A minibinder against an F5/8 type C domain

The starting design was a small helical protein of 63 residues, modelled against a cluster of surface loops on a eukaryotic F5/8 type C domain-containing protein. All structures here were computed, and each change in binding is a model's judgement of the variant's interface, not a measurement.

Target sequence: MQNLAISDTGAIIHEFSSQYHHESRCSNLLLRDPSLVWFTSVTEQLPQYVIFKLKSEAEIYKVGIYLHGENNQNPKRIEILVSENGKDFISIIESELEHRAGDFLFKLDKPINGSFVKFLITENFGGSGIYISKCFVFGKLIEKI

Starting design: MPKLSPAQKKLIKKHPLVKYALYSAEELEKKMSLEDAVKITAKDNNYDEEDTKVFKELYENRQ

Structure prediction before any mutation:
Amino acid sequence: MQNLAISDTGAIIHEFSSQYHHESRCSNLLLRDPSLVWFTSVTEQLPQYVIFKLKSEAEIYKVGIYLHGENNQNPKRIEILVSENGKDFISIIESELEHRAGDFLFKLDKPINGSFVKFLITENFGGSGIYISKCFVFGKLIEKI
Amino acid sequence: MPKLSPAQKKLIKKHPLVKYALYSAEELEKKMSLEDAVKITAKDNNYDEEDTKVFKELYENRQ
Repeated sequence: MQNLAISDTGAIIHEFSSQYHHESRCSNLLLRDPSLVWFTSVTEQLPQYVIFKLKSEAEIYKVGIYLHGENNQNPKRIEILVSENGKDFISIIESELEHRAGDFLFKLDKPINGSFVKFLITENFGGSGIYISKCFVFGKLIEKI
Repeated sequence: MPKLSPAQKKLIKKHPLVKYALYSAEELEKKMSLEDAVKITAKDNNYDEEDTKVFKELYENRQ
């Protein structure tokens, strides 16, 4: 089962709220290199978000993020949402995150189908914005006849 | 190409996102003084007083 939120599996960035600098652009999330990160603008208020469009509709089993460091721009509260059409989103995870680097992974009780995955950050640890090092959408692409 | 001081190496090891902090400070300095840009960046990265001083030196000599 592979990460569906990267370019190698056909994902694209459908929409994002802001980015601070070209070197910390949102499309860094699509690359495998974990040292490439997305930073949001310090002049934009929370919440901040990114929406991935997957290559096709997928059966999704596990979702999450990776944070490269530990600072006041770490996400503190995250909501992860799924949509078939990119407009009507269903919340599948809402969680408060520990103030640490590393993986934050959420296994779903039951798989859910979707074509778009939204990562919504509503709170940080006191910084001007947020960053995310990688997003994870673990699942299987569904072939439509 | 300047060599990193022992203090600068320690900062980078302690704070793996220093590269992005340098980018953040650079963007902020387009709109404010170097001192204010460093202050905001240090706060965002939760740098203590010594780390802020070392970061400022690293930023000033980044070219």

The binder sat mainly on its second helix and the end of its third. Just before helix 2, its Pro16 and Leu17 leaned on target His68, with Leu17 also reaching Tyr131. Binder Tyr20 lay against target Ser24, Val37 and Phe39 and hydrogen-bonded to the backbone of Ser35 and Val37. Further along, binder Tyr23, Ser24 and Glu27 covered target Tyr20, His21 and Glu23. In a more polar patch, binder Lys43 through Asn46 met target Asn71, Asn72, Gln73, Gly127 and Ser128. Each step made one or two swaps in the parent sequence, the leading design at that moment, and was compared with it.

The first step, L28E, was predicted to bind much more tightly. Leu28, on binder helix 2, had only grazed target Tyr20 and Val42, whereas the glutamate hydrogen-bonded to that tyrosine. Binder Asn46 also gained a bond to the backbone of target Glu70, although binder Ser24 and Glu27 gave up contacts with target Tyr20 and His21, respectively. A carboxylate probably made better use of the nearby tyrosine hydroxyl than an underused leucine could. This variant became the parent sequence.

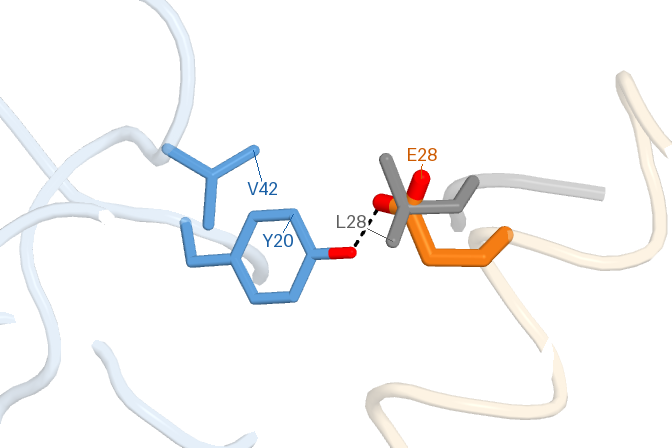
L28E beside target Tyr20 and Val42, with the old side chain gray, the new one orange and target residues blue. Throughout, dashed lines are the polar contacts of just the one model drawn; a bond that most other predictions lack is treated as absent in the text.

Q8M with S24A was predicted to destabilize the complex severely. Binder position 8, in helix 1, stayed off the target either way. Binder Ser24 had brushed target Tyr20 and His21, and alanine settled against that tyrosine with a backbone hydrogen bond, while the Asn46 bond to target Glu70 disappeared. The closer contact did not make a better design, and both swaps were dropped.

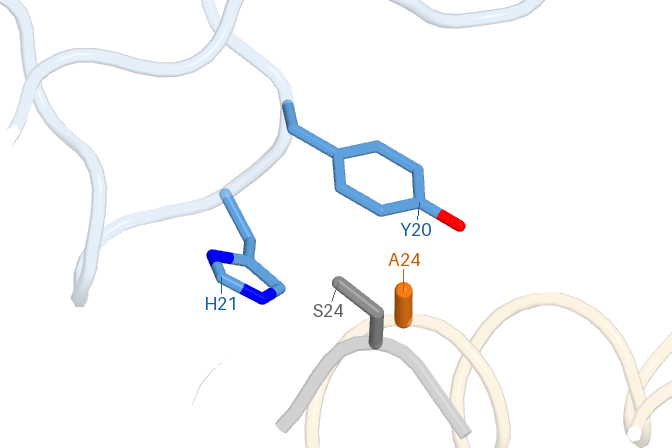
S24A with target Tyr20 and His21.

V18A, on its own, was predicted to be very damaging. Neither side chain at this helix 2 position engaged the target, so contacts offered no explanation. The valine may have helped hold the binder's core together beneath the binding face.

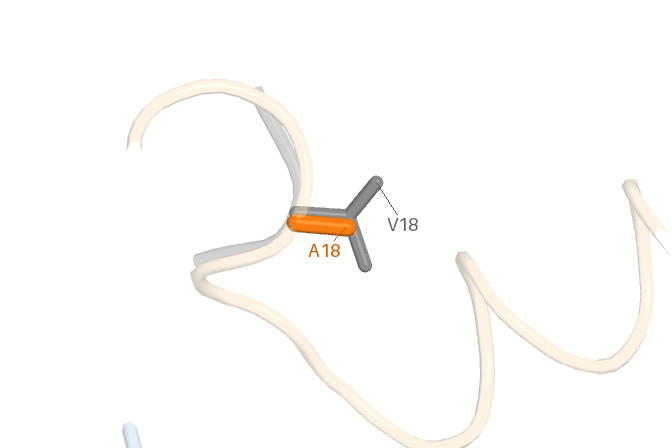
V18A, with no target residue near enough to be drawn.

The next step combined A25V and R62Y and was predicted to bind more tightly. Binder positions 25, in helix 2, and 62, in helix 4, were clear of the target before and after. The larger hydrophobic surfaces might have firmed up the fold, but neither swap could be credited separately. Both joined Glu28 in the parent sequence.

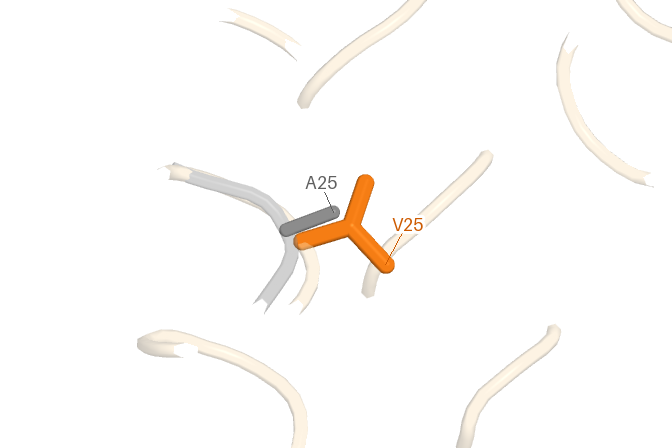
A25V, with no target residue within drawing range.

P16Y with L17E was predicted to weaken binding greatly. In the binder loop, Pro16 had rested on target His68, and Leu17 on Val37, His68 and Tyr131. The variant could not be placed reliably, so its contacts were unknown. Losing proline's stiffness and bringing a charge to a largely nonpolar patch were both plausible costs.

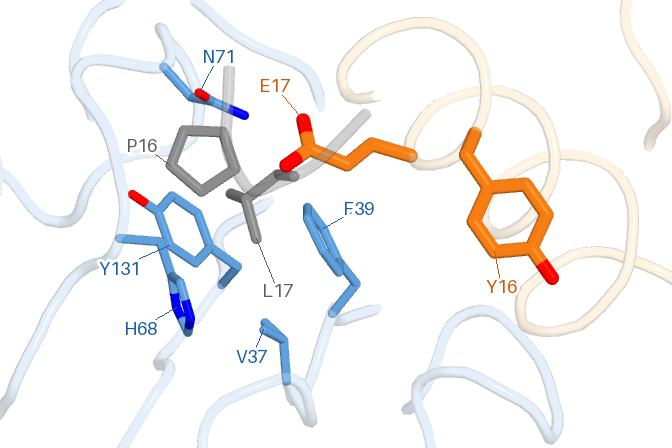
P16Y and L17E, laid onto the earlier design's pose, near target Val37, His68 and Tyr131.

L17H with N46K was also predicted to be severely damaging, and its binding mode was uncertain. It disturbed both flanks of the interface: the same leucine contact, and binder Asn46, which had touched target Asn72 and bonded to the Glu70 backbone. Histidine is more polar than leucine, and lysine lacks asparagine's compact amide, so either could have been responsible.

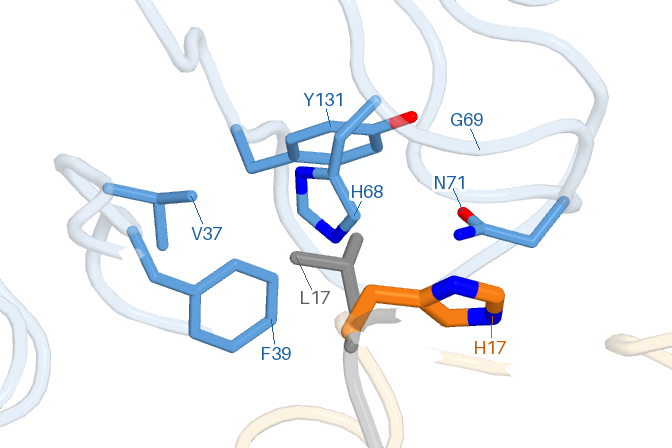
L17H among target Val37, His68, Gly69 and Tyr131.

Pairing S24A with L34K was predicted to destabilize the complex sharply. Binder Ser24 had made only glancing contact with target Tyr20 and His21, and Leu34, in helix 3, had made none that persisted. With no trustworthy model of the new complex, the loss could not be traced to a contact, though S24A had now figured in two poor variants.

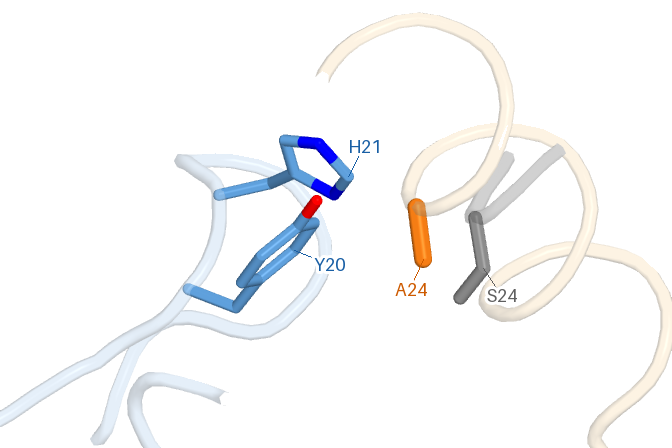
S24A next to target Tyr20 and His21.

E28W alone was predicted to bind more weakly. The binder's glutamate had hydrogen-bonded to target Tyr20, while the tryptophan lay against Val42 and Thr43 instead, and binder Asn46 lost its bond to target Glu70. In this setting the new nonpolar contact apparently did not repay the lost polar ones, so Glu28 stayed.

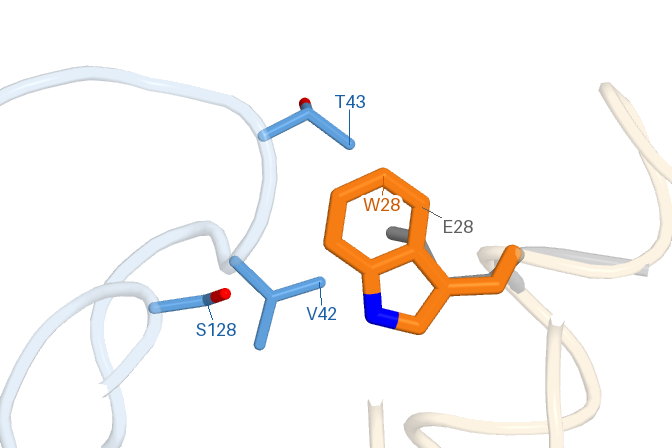
E28W near target Val42, Thr43 and Ser128, with the old binder laid onto the new pose.

E28W together with A42G was predicted to stabilize the complex. Trp28 again traded the bond to target Tyr20 for contact with Val42 and Thr43, but now binder Glu26 took up that tyrosine, touching it and hydrogen-bonding to it, and binder Ser24 met target Val42. Binder Pro16 left target His68, and the backbone bonds from binder Tyr20 to Val37 and from Asn46 to Glu70 were lost. Comparison with the previous step showed that A42G made the difference when tryptophan was present. Position 42, in binder helix 3, did not contact the target, so glycine perhaps supplied room or flexibility for the interface to resettle. The parent sequence now carried Val25, Trp28, Gly42 and Tyr62.

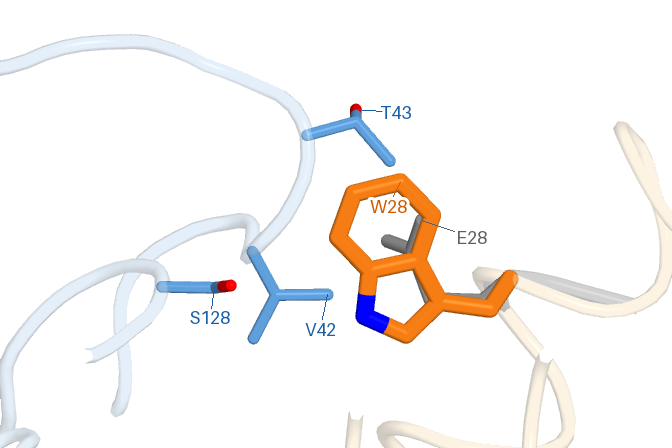
E28W beside target Val42, Thr43 and Ser128, with the old binder superimposed on the new pose.

E35D with D36E was predicted to be tolerated, with no real change. Both positions lay in binder helix 3, off the interface, and both kept their negative charge. With nothing gained, the swaps were not kept.

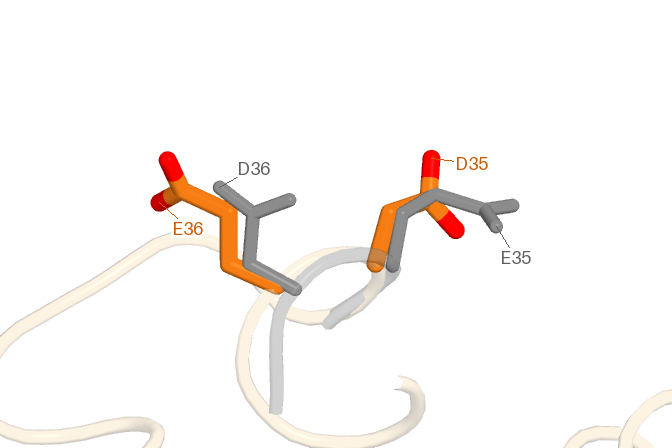
E35D and D36E, with no target residue close enough to show.

S24A and L34K, made in the updated parent sequence, were predicted to bind far more weakly. Lys34 was as remote from the target as the leucine, but binder residue 24 moved from target Val42 to Tyr20. Binder Glu26 lost its hold on that tyrosine and Glu27 lost a bond to target Ser41, although Pro16 returned to His68. The alanine may have favored a different seating of helix 2.

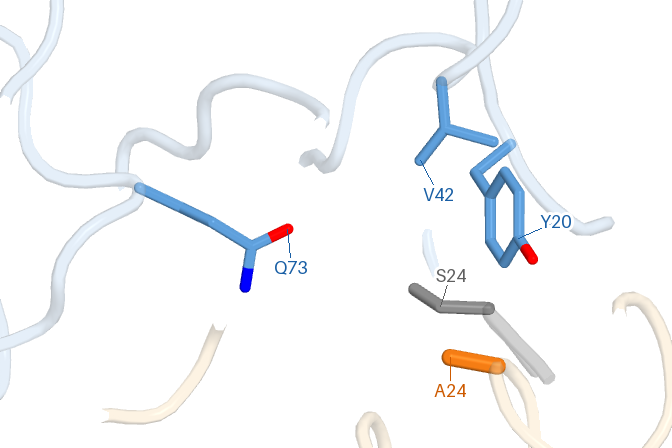
S24A with target Tyr20, Val42 and Gln73.

Y20F with E27H was predicted to be highly damaging. Binder Tyr20 had combined its ring contacts with a bond to the target Ser35 backbone. Binder Glu27 had touched target Tyr20 and hydrogen-bonded to Ser41, Thr43 and the Val42 backbone. No dependable pose emerged, but phenylalanine has no hydroxyl and histidine is a poor substitute for a carboxylate, so both sets of bonds were probably at risk.

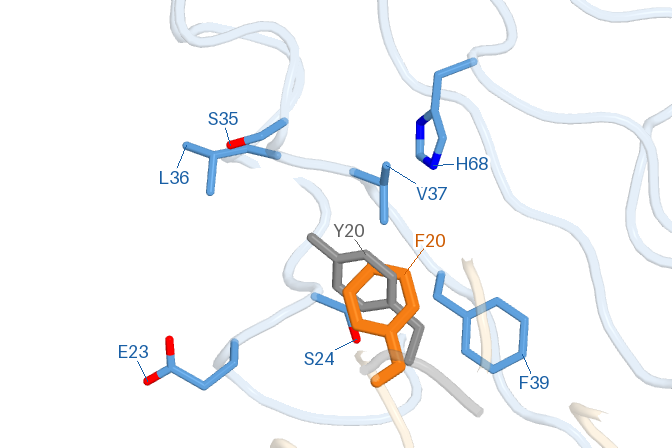
Y20F among target Ser24, Ser35, Val37 and Phe39.

L34K with F55L was predicted to leave binding about the same and was not adopted. Neither binder position, in helices 3 and 4, met the target. Binder Pro16 regained target His68, while Asn46 lost a bond to target Asn72. Unless F55L was compensating, Lys34 was fairly harmless, which pointed to S24A as the trouble in their earlier pairings.

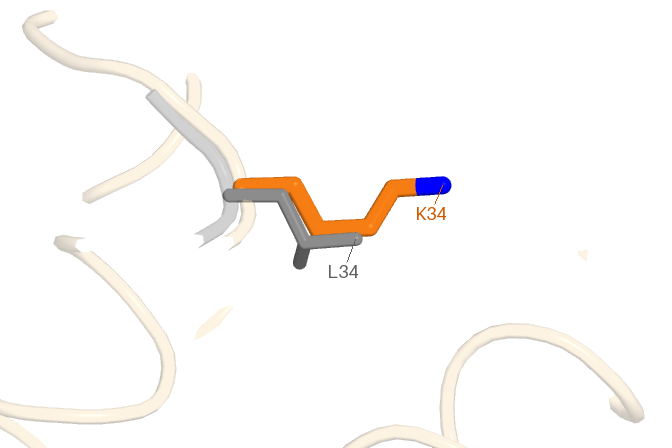
L34K, with no target residue near enough to appear.

K31I with E35D was predicted to destabilize the complex considerably. Lys31, on binder helix 2, had lain against target Thr43, which the shorter, branched isoleucine scarcely reached. Binder Ser24 and Glu26 also came away from target Val42 and Tyr20. Position 35 remained off the interface and E35D had been tolerated in another pair, making K31I the likelier cause.

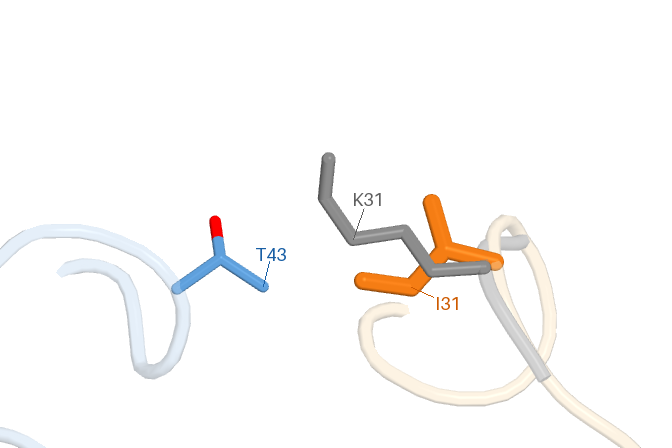
K31I beside target Thr43.

Combining V18A and S24A was predicted to give much weaker binding. Binder position 18 still did not reach the target, and Ala24 again went to target Tyr20 in place of Val42. Binder Glu26 lost that tyrosine and Glu27 lost the Val42 backbone, despite new contacts from binder Leu17 to target Phe39 and between the two chains' Tyr20 residues. V18A had already been costly alone, so the share due to S24A was unclear.

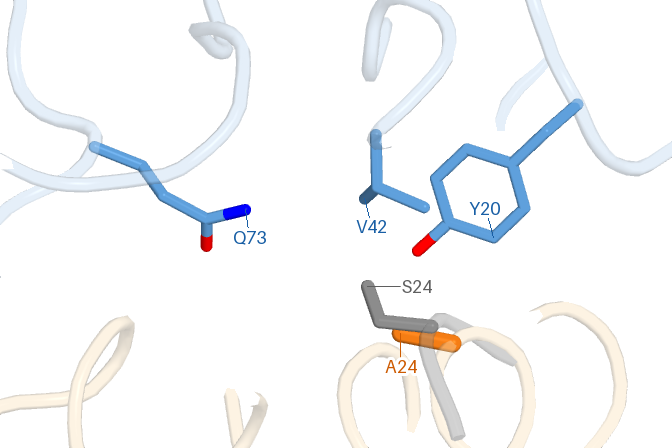
S24A near target Tyr20, Val42 and Gln73.

L17Y with E26L was predicted to be very damaging. Binder Leu17 had nestled against target His68, Gly69 and Tyr131, whereas the bulkier tyrosine kept His68 but turned toward Ser35 and Val37. Leu26 could not reproduce the glutamate's hydrogen bond and left target Tyr20 altogether. Binder Ser24 and Glu27 also lost contacts around target Ser41 and Val42, suggesting that the helix had loosened along its length.

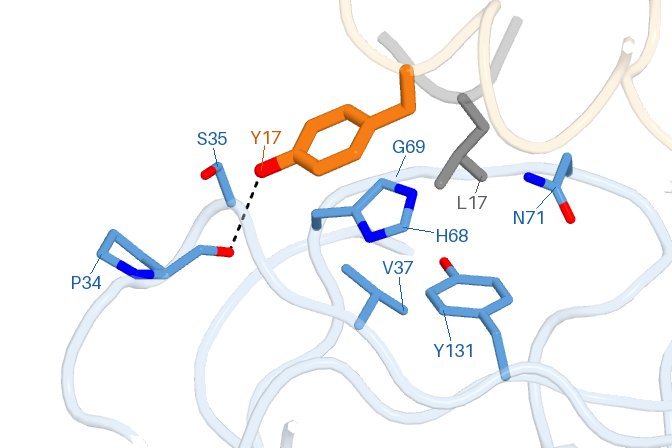
L17Y among target Ser35, Val37, His68, Gly69 and Tyr131.

Y23F with D44E was predicted to destabilize the complex greatly, and the variant's placement was unreliable. Binder Tyr23 had rested on target His21 and Glu23. Binder Asp44 had fitted against target Gln73, Gly127 and Ser128, hydrogen-bonding to Gln73 and Ser128 and pairing its backbone with that of Asn72. One extra methylene could plausibly have pushed the carboxylate out of this network, though the missing tyrosine hydroxyl may also have mattered.

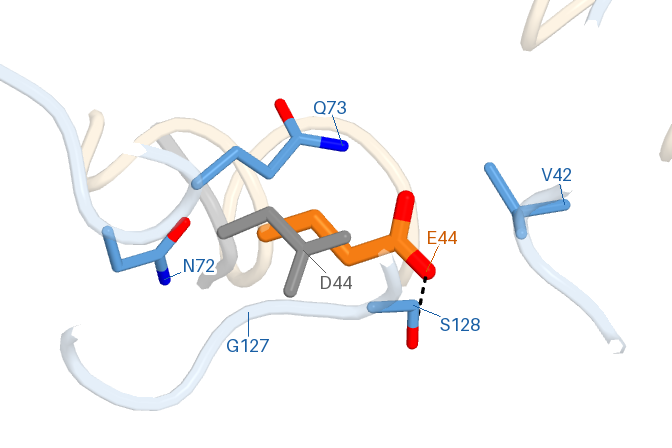
D44E with target Asn72, Gln73, Gly127 and Ser128.

Y20T with E26Y was predicted to bind far more weakly, again without a credible pose. Threonine was probably too short to span target Ser24, Val37 and Phe39 and reach the Ser35 backbone as binder Tyr20 had. The other swap removed the carboxylate that had held the target's own Tyr20.

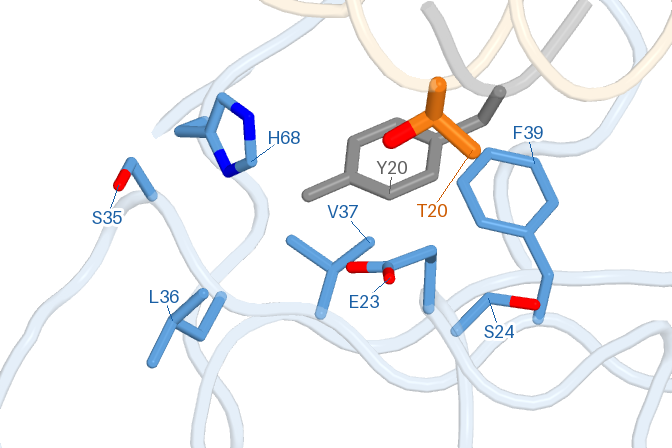
Y20T near target Ser24, Ser35, Val37 and Phe39.

L17H with N45L was predicted to be strongly damaging. Binder His17 kept target His68 but lost Gly69 and Tyr131. Binder Asn45 had hydrogen-bonded to target Asn71, whereas leucine, similar in size but nonpolar, only skimmed Asn71 and Gln73. Binder Tyr20 and Tyr23 picked up contacts, but Ser24 and Glu26 lost theirs with target Val42 and Tyr20. Both swaps plausibly contributed.

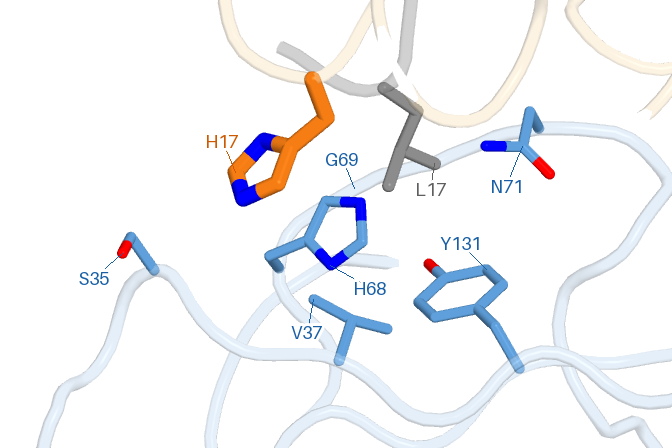
L17H beside target Val37, His68, Gly69 and Tyr131.

The best design was therefore the one carrying A25V, L28W (by way of glutamate), A42G and R62Y. It had a confidently modelled interface and was predicted to bind much more tightly than the start.

Final design: MPKLSPAQKKLIKKHPLVKYALYSVEEWEKKMSLEDAVKITGKDNNYDEEDTKVFKELYENYQ

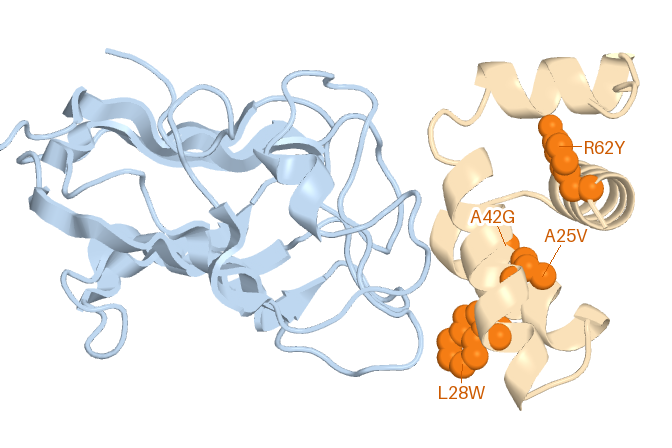
The final complex, with the target pale blue, the binder pale orange and side chains that differ from the start as orange spheres.

The predictions favored a binder with leucine at 17 against target His68, Gly69 and Tyr131, tyrosine at 20 across Val37 and Phe39 with a bond to the Ser35 backbone, and tyrosine at 23 on His21 and Glu23. Target Tyr20 suited a polar partner, finally supplied by binder Glu26 and Lys30. The target's Ser41 to Thr43 loop took a carboxylate from binder Glu27 and side-chain contacts from Ser24, Trp28 and Lys31, with the tryptophan advantageous only alongside Gly42. The target's Asn71 to Gln73 stretch and Ser128 were served by short polar residues, binder Asp44, Asn45 and Asn46.

The predictions argued against alanine at binder position 24, polar or aromatic replacements for Leu17, and removing or lengthening the hydrogen-bonding side chains, though these lessons came from paired swaps. They also favored keeping Val18 and the Val25 and Tyr62 pair, which affected predicted binding without touching the target.